The target is a DUF3455 domain-containing protein from Gluconobacter, with the sequence: MRRGSQNPCLTMKLWPRYNKAFMIVCRMVPLCHIFRHSFLICCLYSVGISHSKAEILTNFRSKPLILHAQGQQIYTCLPLITGGLKWTLTEPAAELFYEGEYVGVHIRGPRWTLSDGSSIYARLISTKNSANPDNISQLHMKSVPEHRRGTFREVQYVDRINTVGGMLSGKCAKKNLILGIPYQADYKFTYK

The starting binder is a nanobody, numbered sequentially rather than by an antibody scheme: QVQLQESGGGLVQAGGSLRLSCAVSGSGFIILLVDWYRQAPGKQRELVASLLRSGATNYADSVKGRFTITRDNAKNTVYLQMNSLKPEDTAVYYCHAFVRFLGPGGVIRTYWGQGTQVTVSS

This is the structural model for those sequences.
């Protein structure tokens, strides 16, 4: 089985470069008078891109799905039981990307919701501190079965890995102040 | 700056209908997702309906088939049509938006409205 082959078709698609090549061809339309066959190839690639993306999302049940998140960890200045005010993580606010293409959002719940309406919630099982103290921890989470929809229906675990940024700690001056701290991470969705 | 204003709440008999509105004011941003939440007295705030920029929707099981979330882009307003209302739908309903600001950095923010009361009498 070629599970470990990284499905070269997905990697070879190189969506950012493929998109750039498409953009370059579109911008050089005046030069297409010389390369009429190239124009037909561009049209086929455009249709193929849309079709391939839909197939990839529907076929991910047998492999872990990895989505890249870019956004913010939202902190609110809240009172401690012992008195005083502290920066407290209240929710994520991130966009999700599959191979560079926007596919959805990650928001309070915690919840991941894709553009096709697929959604999932998860609950924390364990954490692992990042080696760099500026980076939020890695998380191991279990899906909430009654709230899985679409592409996520068979997902058992959600792991936050490859974390960058997102840390804010310490005392704060005024109750209910809100700060968003930039972060990136990969979310790995593991099927049964 | 972004502001959310809910309206359309009120008192209605069981089996009746209401349409809530969430008007989004401001410019220079893209709305990625709008949620409706509700909170009954003594209960935790719960997600009711969600509308993504793509047009995809999600509903809580307790309201599926009865509530419909839609958006009017010309008015920059999101609606929650609530049909076949039950006394257990009584709550304060909140609009919640997830936005990305245009320009360098692509700053992301969330916003809440002030809430609108819905009361369903038996």
């Amino acid at each position: 089985m070629r599970r470990g082959s990284q499905n070269p078709c997905l990697t070879m698609k190189l969506w950012p470069r493929y998109n750039k090549a498409f953009m370059i061809v579109c911008r050089m339309v005046p030069l297409c008078h010389i390369f009429r066959h190239s124009f037909l190839i561009c049209c086929l690639y455009s249709v193929g891109i849309s079709h391939s993306k839909a197939e990839i999302l529907t076929n991910f049940r047998s492999k872990p799905l990895i989505l890249h998140a870019q956004g913010q960890q939202i902190y609110t200045c809240l009172p401690l039981i012992t008195g005083g005010l502290k920066w407290t993580l209240t929710e994520p606010a991130a966009e999700l990307f599959y191979e560079g293409e926007y596919v959805g959002v990650h928001i309070r719940g915690p919840r991941w919701t894709l553009s096709d309406g697929s959604s999932i919630y998860a609950r924390l099982i364990s954490t692992k501190n990042s080696a760099n103290p500026d980076n939020i921890s890695q998380l191991h989470m279990k899906s909430v079965p009654e709230h899985r929809r679409g592409t996520f229906r068979e997902v058992q675990y959600v792991d936050r890995i490859n974390t960058v940024g997102g840390m804010l700690s310490g005392k704060c001056a005024k109750k209910n102040l809100i700060l968003g701290i930039p972060y990136q991470a990969d979310y790995k969705f593991t099927y049964k | 700056q972004v502001q959310l204003q809910e309206s359309g709440g009120g008192l209605v008999q069981a089996g009746g209908s209401l349409r809530l509105s969430c008007a989004v004011s401001g410019s220079g941003f893209i709305i990625l997702l709008v949620d409706w939440y509700r909170q009954a007295p003594g209960k935790q705030r719960e997600l009711v309906a969600s509308l993504l920029r793509s047009g995809a929707t999600n509903y809580a099981d307790s309201v599926k088939g009865r509530f419909t979330i839609t958006r009017d882009n010309a008015k920059n307003t999101v609606y929650l049509q609530m049909n076949s209302l039950k006394p257990e739908d009584t709550a304060v309903y909140y609009c919640h938006a997830f936005v990305r600001f245009l320009g360098p950095g692509g700053v992301i923010r969330t916003y809440w409205g002030q809430g609108t009361q819905v009361t369903v009498s038996s």

All structures and changes in binding described here are computational predictions, not measurements.

The first mutant is A56S+F101L+L102A. Ala56, in the binder's CDR2 loop, rests against target Asp116, while Phe101 and Leu102 in CDR3 make no lasting contact. This binder is predicted to underperform the starting design, which is retained. Ser56 hydrogen-bonds to the backbone of target Ser115 and the other two positions stay unengaged, so the contacts do not explain the decline.

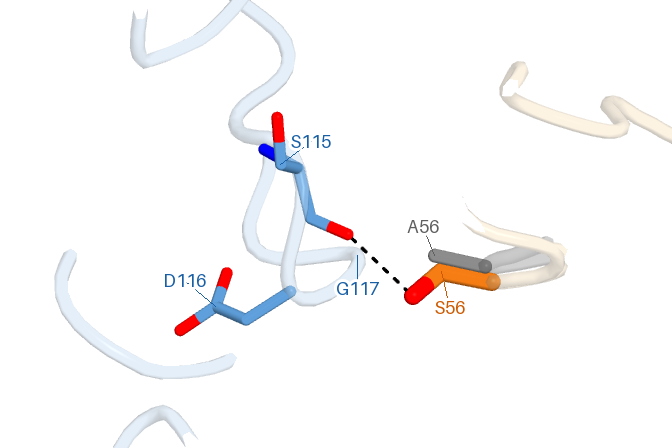
A56S beside target Ser115, Asp116 and Gly117, with the old side chain gray, the new one orange and target residues blue. Each close-up shows one of several predicted models, with close polar atoms joined by dashes; some don't hold up in repeat predictions, and the text doesn't count them.

S50G+S54L+N58Q replaces three CDR2 residues that hydrogen-bond, respectively, to target Arg111 and the backbones of Ser115 and Gly117. Computed binding is essentially unaltered, and the mutations are not kept. All three bonds disappear, but Gln58 bonds to target Arg111 and Ser119, and binder Thr110 to target Glu91, so gains may offset losses.

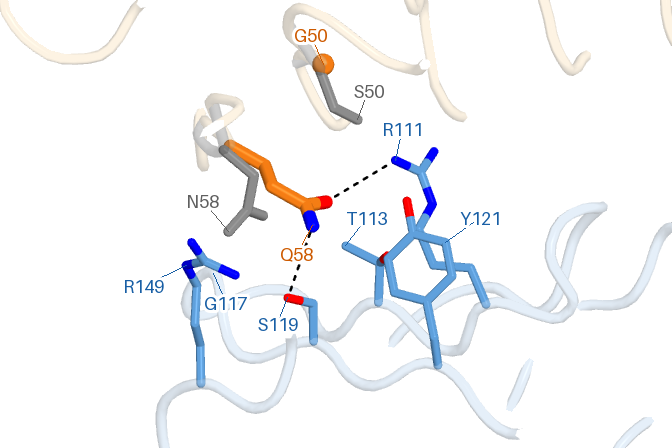
N58Q and S50G, with target residues including Arg111, Gly117 and Ser119.

G28D+A56S+N58F alters Gly28, a CDR1 residue with no stable partner, along with Ala56 and Asn58, which meet target Asp116 and Gly117. The predicted effect is strongly unfavorable. Ser56 again bonds to the target's Ser115 backbone, while Phe58 gives up the Gly117 bond and only grazes Ser119. Trading a polar contact for a poorly packed ring may contribute.

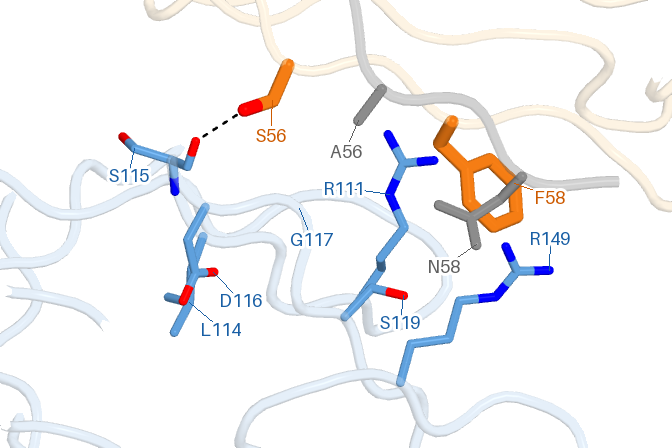
N58F and A56S near target Ser115, Asp116, Gly117 and Ser119.

H96Y changes a CDR3 histidine that lies against target Ile107. The binder bearing it is predicted to outperform the starting design and becomes the best design so far. Tyr96 packs against target Glu91 and Arg108 and hydrogen-bonds to Glu91, as binder Thr110 now does too. The longer, hydroxyl-tipped ring probably helps by combining packing with a bond to the carboxylate.

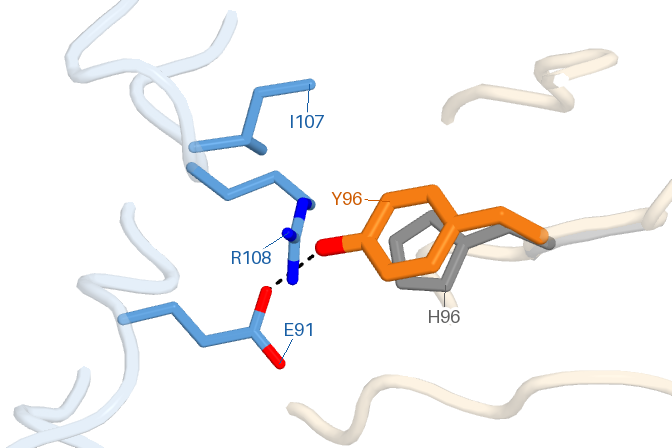
H96Y among target Glu91, Ile107 and Arg108.

A56V enlarges binder Ala56, which now only brushes target Ser115, Asp116 and Gly117. Computed binding is much weaker than for the best design so far. Val56 packs against target Ser115, and the backbone of binder Tyr59 loses a hydrogen bond to target Arg149. A branched side chain may be too bulky for CDR2 to settle against this loop.

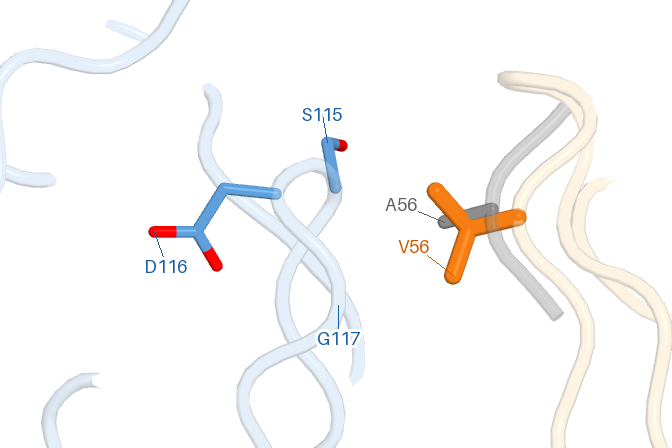
A56V next to target Ser115, Asp116 and Gly117.

In L52I+Y96L+I108P, the residues replaced are Leu52, on target Thr113; Tyr96, on target Glu91 and Arg108; and CDR3's Ile108, on target Ala93, Ala94 and Glu95. The prediction is favorable, and all three mutations are carried forward. Ile52 adds contact with target Ser115, while Pro108 lies on target Gly71 and forms a backbone hydrogen bond to Gln72. Leu96 makes little contact, suggesting that gains at the other positions outweigh the loss of the tyrosine.

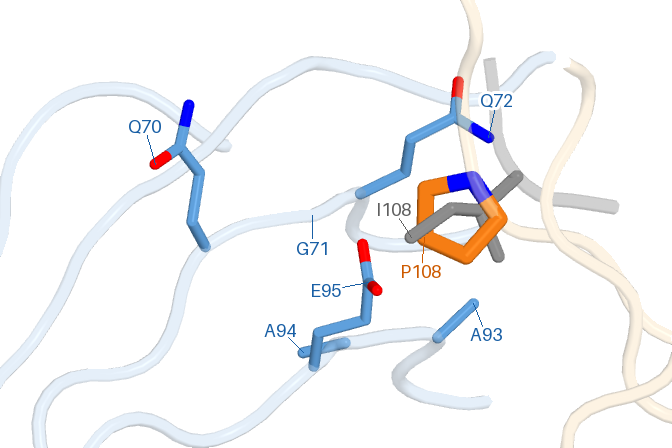
I108P with target Gln70 to Gln72 and Ala93 to Glu95.

L96Y+P108R+R109H lies wholly in CDR3, where Leu96 skims target Ile107 and Arg108, Pro108 meets target Gly71 and Gln72, and Arg109 grazes target Gln72 and Ile178. This mutant is predicted to outperform the best design so far and replaces it. Tyr96 recovers its bond to target Glu91, and His109 rests on target Ile74. Binder Arg108 keeps the backbone bond while adding packing against target Gln70 and a salt bridge to Glu95. Any of these could contribute to the gain.

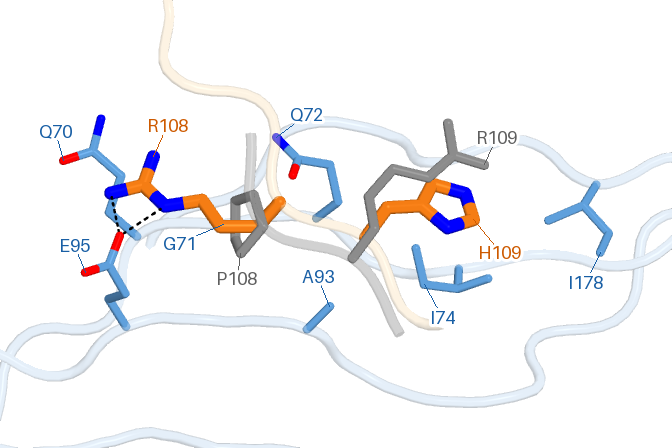
P108R and R109H near target Gln70, Gln72, Ile74 and Glu95.

R53I replaces a CDR2 arginine in marginal contact with target Tyr102. Computed binding is about the same, so Arg53 stays. Ile53 does pack against the aromatic ring, but this added hydrophobic contact seems to count for little.

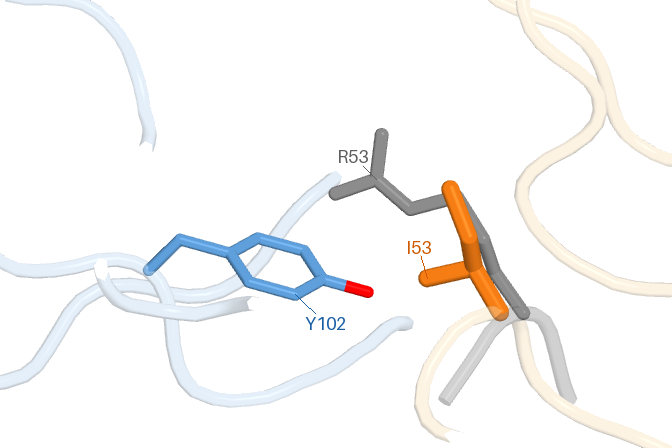
R53I beside target Tyr102.

N58F+Y96H+R108M changes the binder residues that bond to target Gly117, Glu91 and Glu95, respectively. The modelled effect is strongly unfavorable. Phe58 makes only glancing contacts, and Met108 touches target Glu95 without a charge to pair with it. Binder Asp61 also loses its salt bridge to target Arg149. His96 still bonds to target Glu91, so the polar contacts lost elsewhere may matter, although histidine was already predicted to be poorer than tyrosine here.

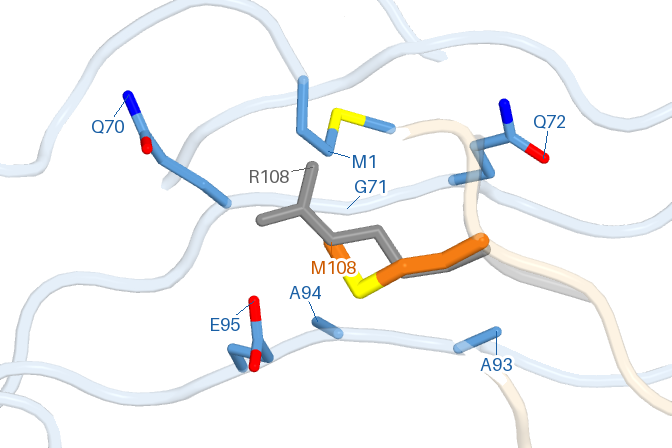
R108M with target residues including Gly71, Gln72 and Glu95.

D35S+R53K+Y96F involves CDR1's Asp35, which forms a salt bridge with target Arg111, together with Arg53 near target Tyr102 and Tyr96 on target Glu91. This binder is predicted to underperform the best design so far. Lys53 packs against the target tyrosine, but Ser35 has no stable partner, and Phe96 lies on target Ile107 and Arg108 with no hydroxyl to offer Glu91. Either missing polar interaction could be responsible.

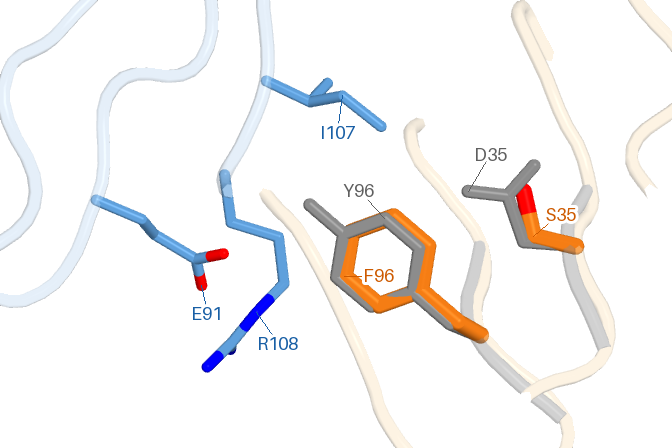
Y96F and D35S near target Glu91, Ile107 and Arg108, with the old binder overlaid on the new pose.

Y96R+F98W+R108H alters the binder's Tyr96 and Arg108, partners of target Glu91 and Glu95, and CDR3's Phe98, which covers target Ala93, Ala94, Val105 and Ile107. Computed binding is much weaker. The binder cannot be placed reliably on the target, so no contacts are available to explain the result.

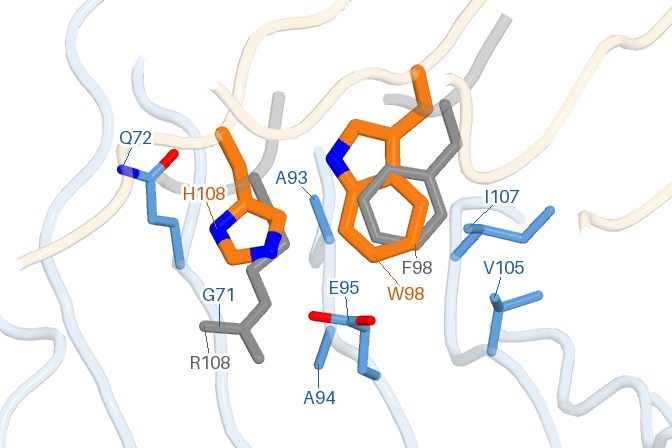
F98W and R108H with target residues including Ala93, Glu95, Val105 and Ile107.

Y96R alone replaces the tyrosine lying against target Glu91 and Arg108. The prediction is unfavorable, though less so than for the preceding triple mutant. Arg96 forms a salt bridge with target Glu91 but also approaches the positive charge of target Arg111. The binder shifts, and its Tyr37, Ser50 and His109 lose contacts. Repulsion and rearrangement plausibly cost more than the new charge pair returns.

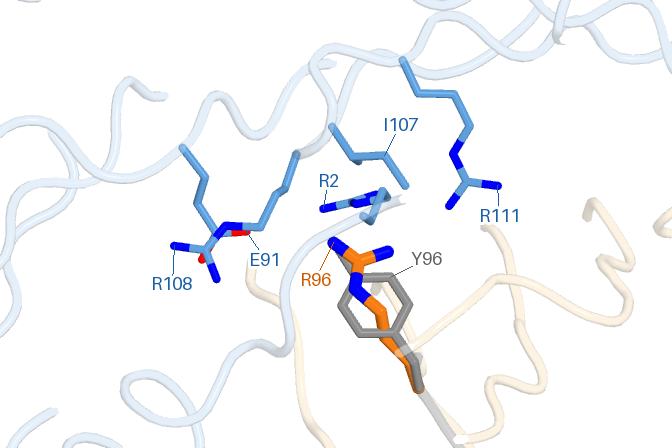
Y96R near target Glu91, Arg108 and Arg111, with the old binder overlaid on the new pose.

D35L substitutes a similarly sized nonpolar residue for the aspartate paired with target Arg111. The binder bearing it is predicted to underperform the best design so far. Leu35 scarcely reaches target Ile107 and Arg111, and binder Tyr37 loses its packing against target Arg108. This single mutation suggests that the salt bridge is worth keeping, in line with the mutant containing D35S.

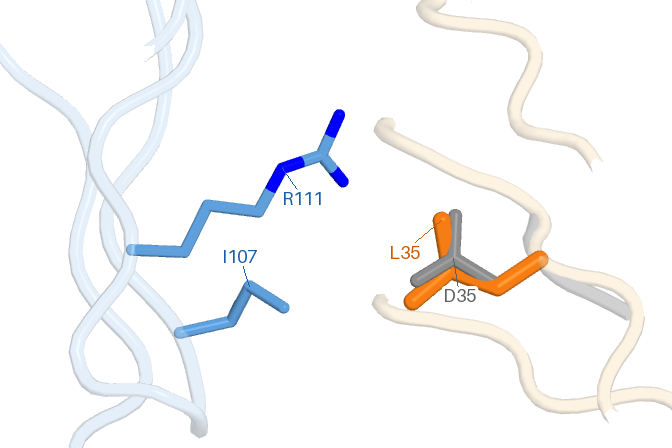
D35L beside target Ile107 and Arg111.

L33M+S50E+R100D spans all three CDRs: Leu33 rests on target Val105, Ser50 bonds to target Arg111, and Arg100 forms a salt bridge with target Glu95. Computed binding is far weaker. In a shifted pose, Met33 packs against target Ile107 and Arg111, and Glu50 pairs with that arginine, but Asp100 is disengaged and binder Ser54 loses its hold on target Ser115. Reversing the charge that faced target Glu95 is a plausible cause, though it is not tested alone.

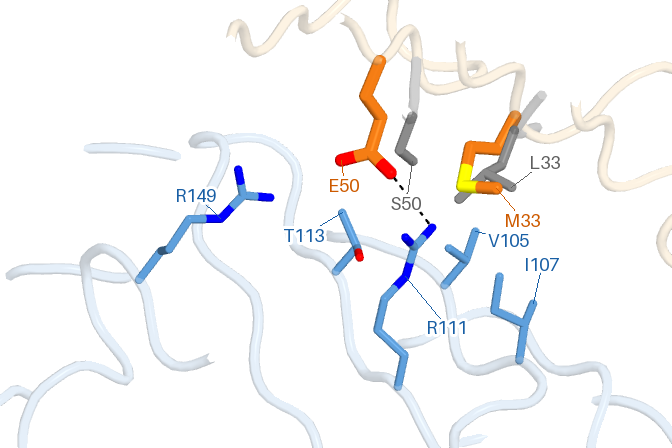
L33M and S50E near target Val105, Ile107, Arg111 and Thr113.

L32A+N58T+R100H changes Leu32 in CDR1 and Arg100, both against target Glu95, and Asn58, bonded to the target's Gly117 backbone. The predicted effect is unfavorable. Ala32 and Thr58 retain only faint contacts, and His100 offers target Glu95 a hydrogen bond in place of a salt bridge. The shorter side chains may simply reach their partners less well.

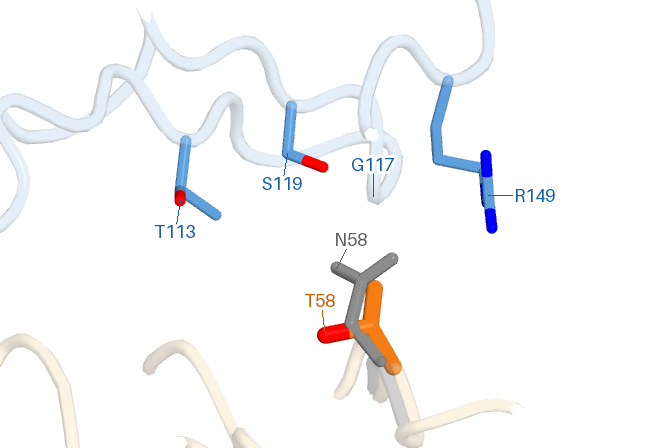
N58T among target Thr113, Gly117, Ser119 and Arg149.

The best design overall carries L52I+H96Y+I108R+R109H relative to the start. It has a confidently modelled interface and is predicted to bind far better than the starting nanobody. Its sequence is: QVQLQESGGGLVQAGGSLRLSCAVSGSGFIILLVDWYRQAPGKQRELVASLIRSGATNYADSVKGRFTITRDNAKNTVYLQMNSLKPEDTAVYYCYAFVRFLGPGGVRHTYWGQGTQVTVSS

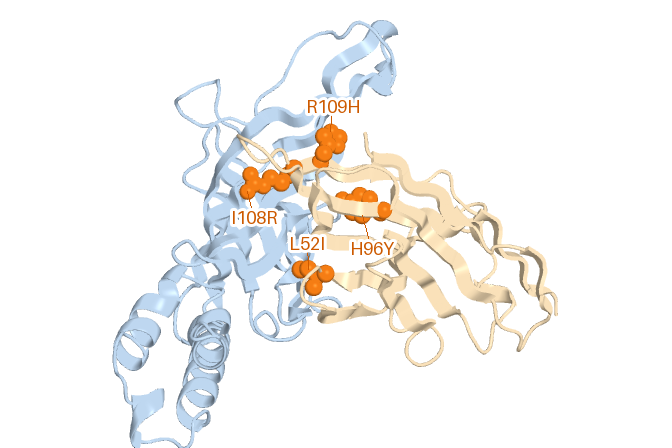
The final complex, with the target pale blue, the binder pale orange and the side chains that differ from the start as orange spheres.

The predictions favor a binder that matches this target's charges around a hydrophobic patch. Binder Phe98, Leu33 and Ile52 meet at target Val105, with the phenylalanine also covering Ala93, Ala94 and Ile107. Around them, an aspartate at binder position 35 pairs with target Arg111, arginines at 100 and 108 pair with target Glu95, and a tyrosine at 96 both packs and hydrogen-bonds to target Glu91. Binder position 108 also makes a backbone bond to target Gln72, and His109 lies on target Ile74. In CDR2, the predictions favor a small alanine at 56 and an amide able to hydrogen-bond at 58.

Single mutants argue against leucine at binder position 35, valine at 56 and arginine at 96. Phenylalanine at 58 and removal of the arginines at 100 and 108 also appear best avoided, although that evidence comes only from combined mutations. An added contact is not enough in itself, since even a new salt bridge can accompany weaker predicted binding when existing contacts are lost.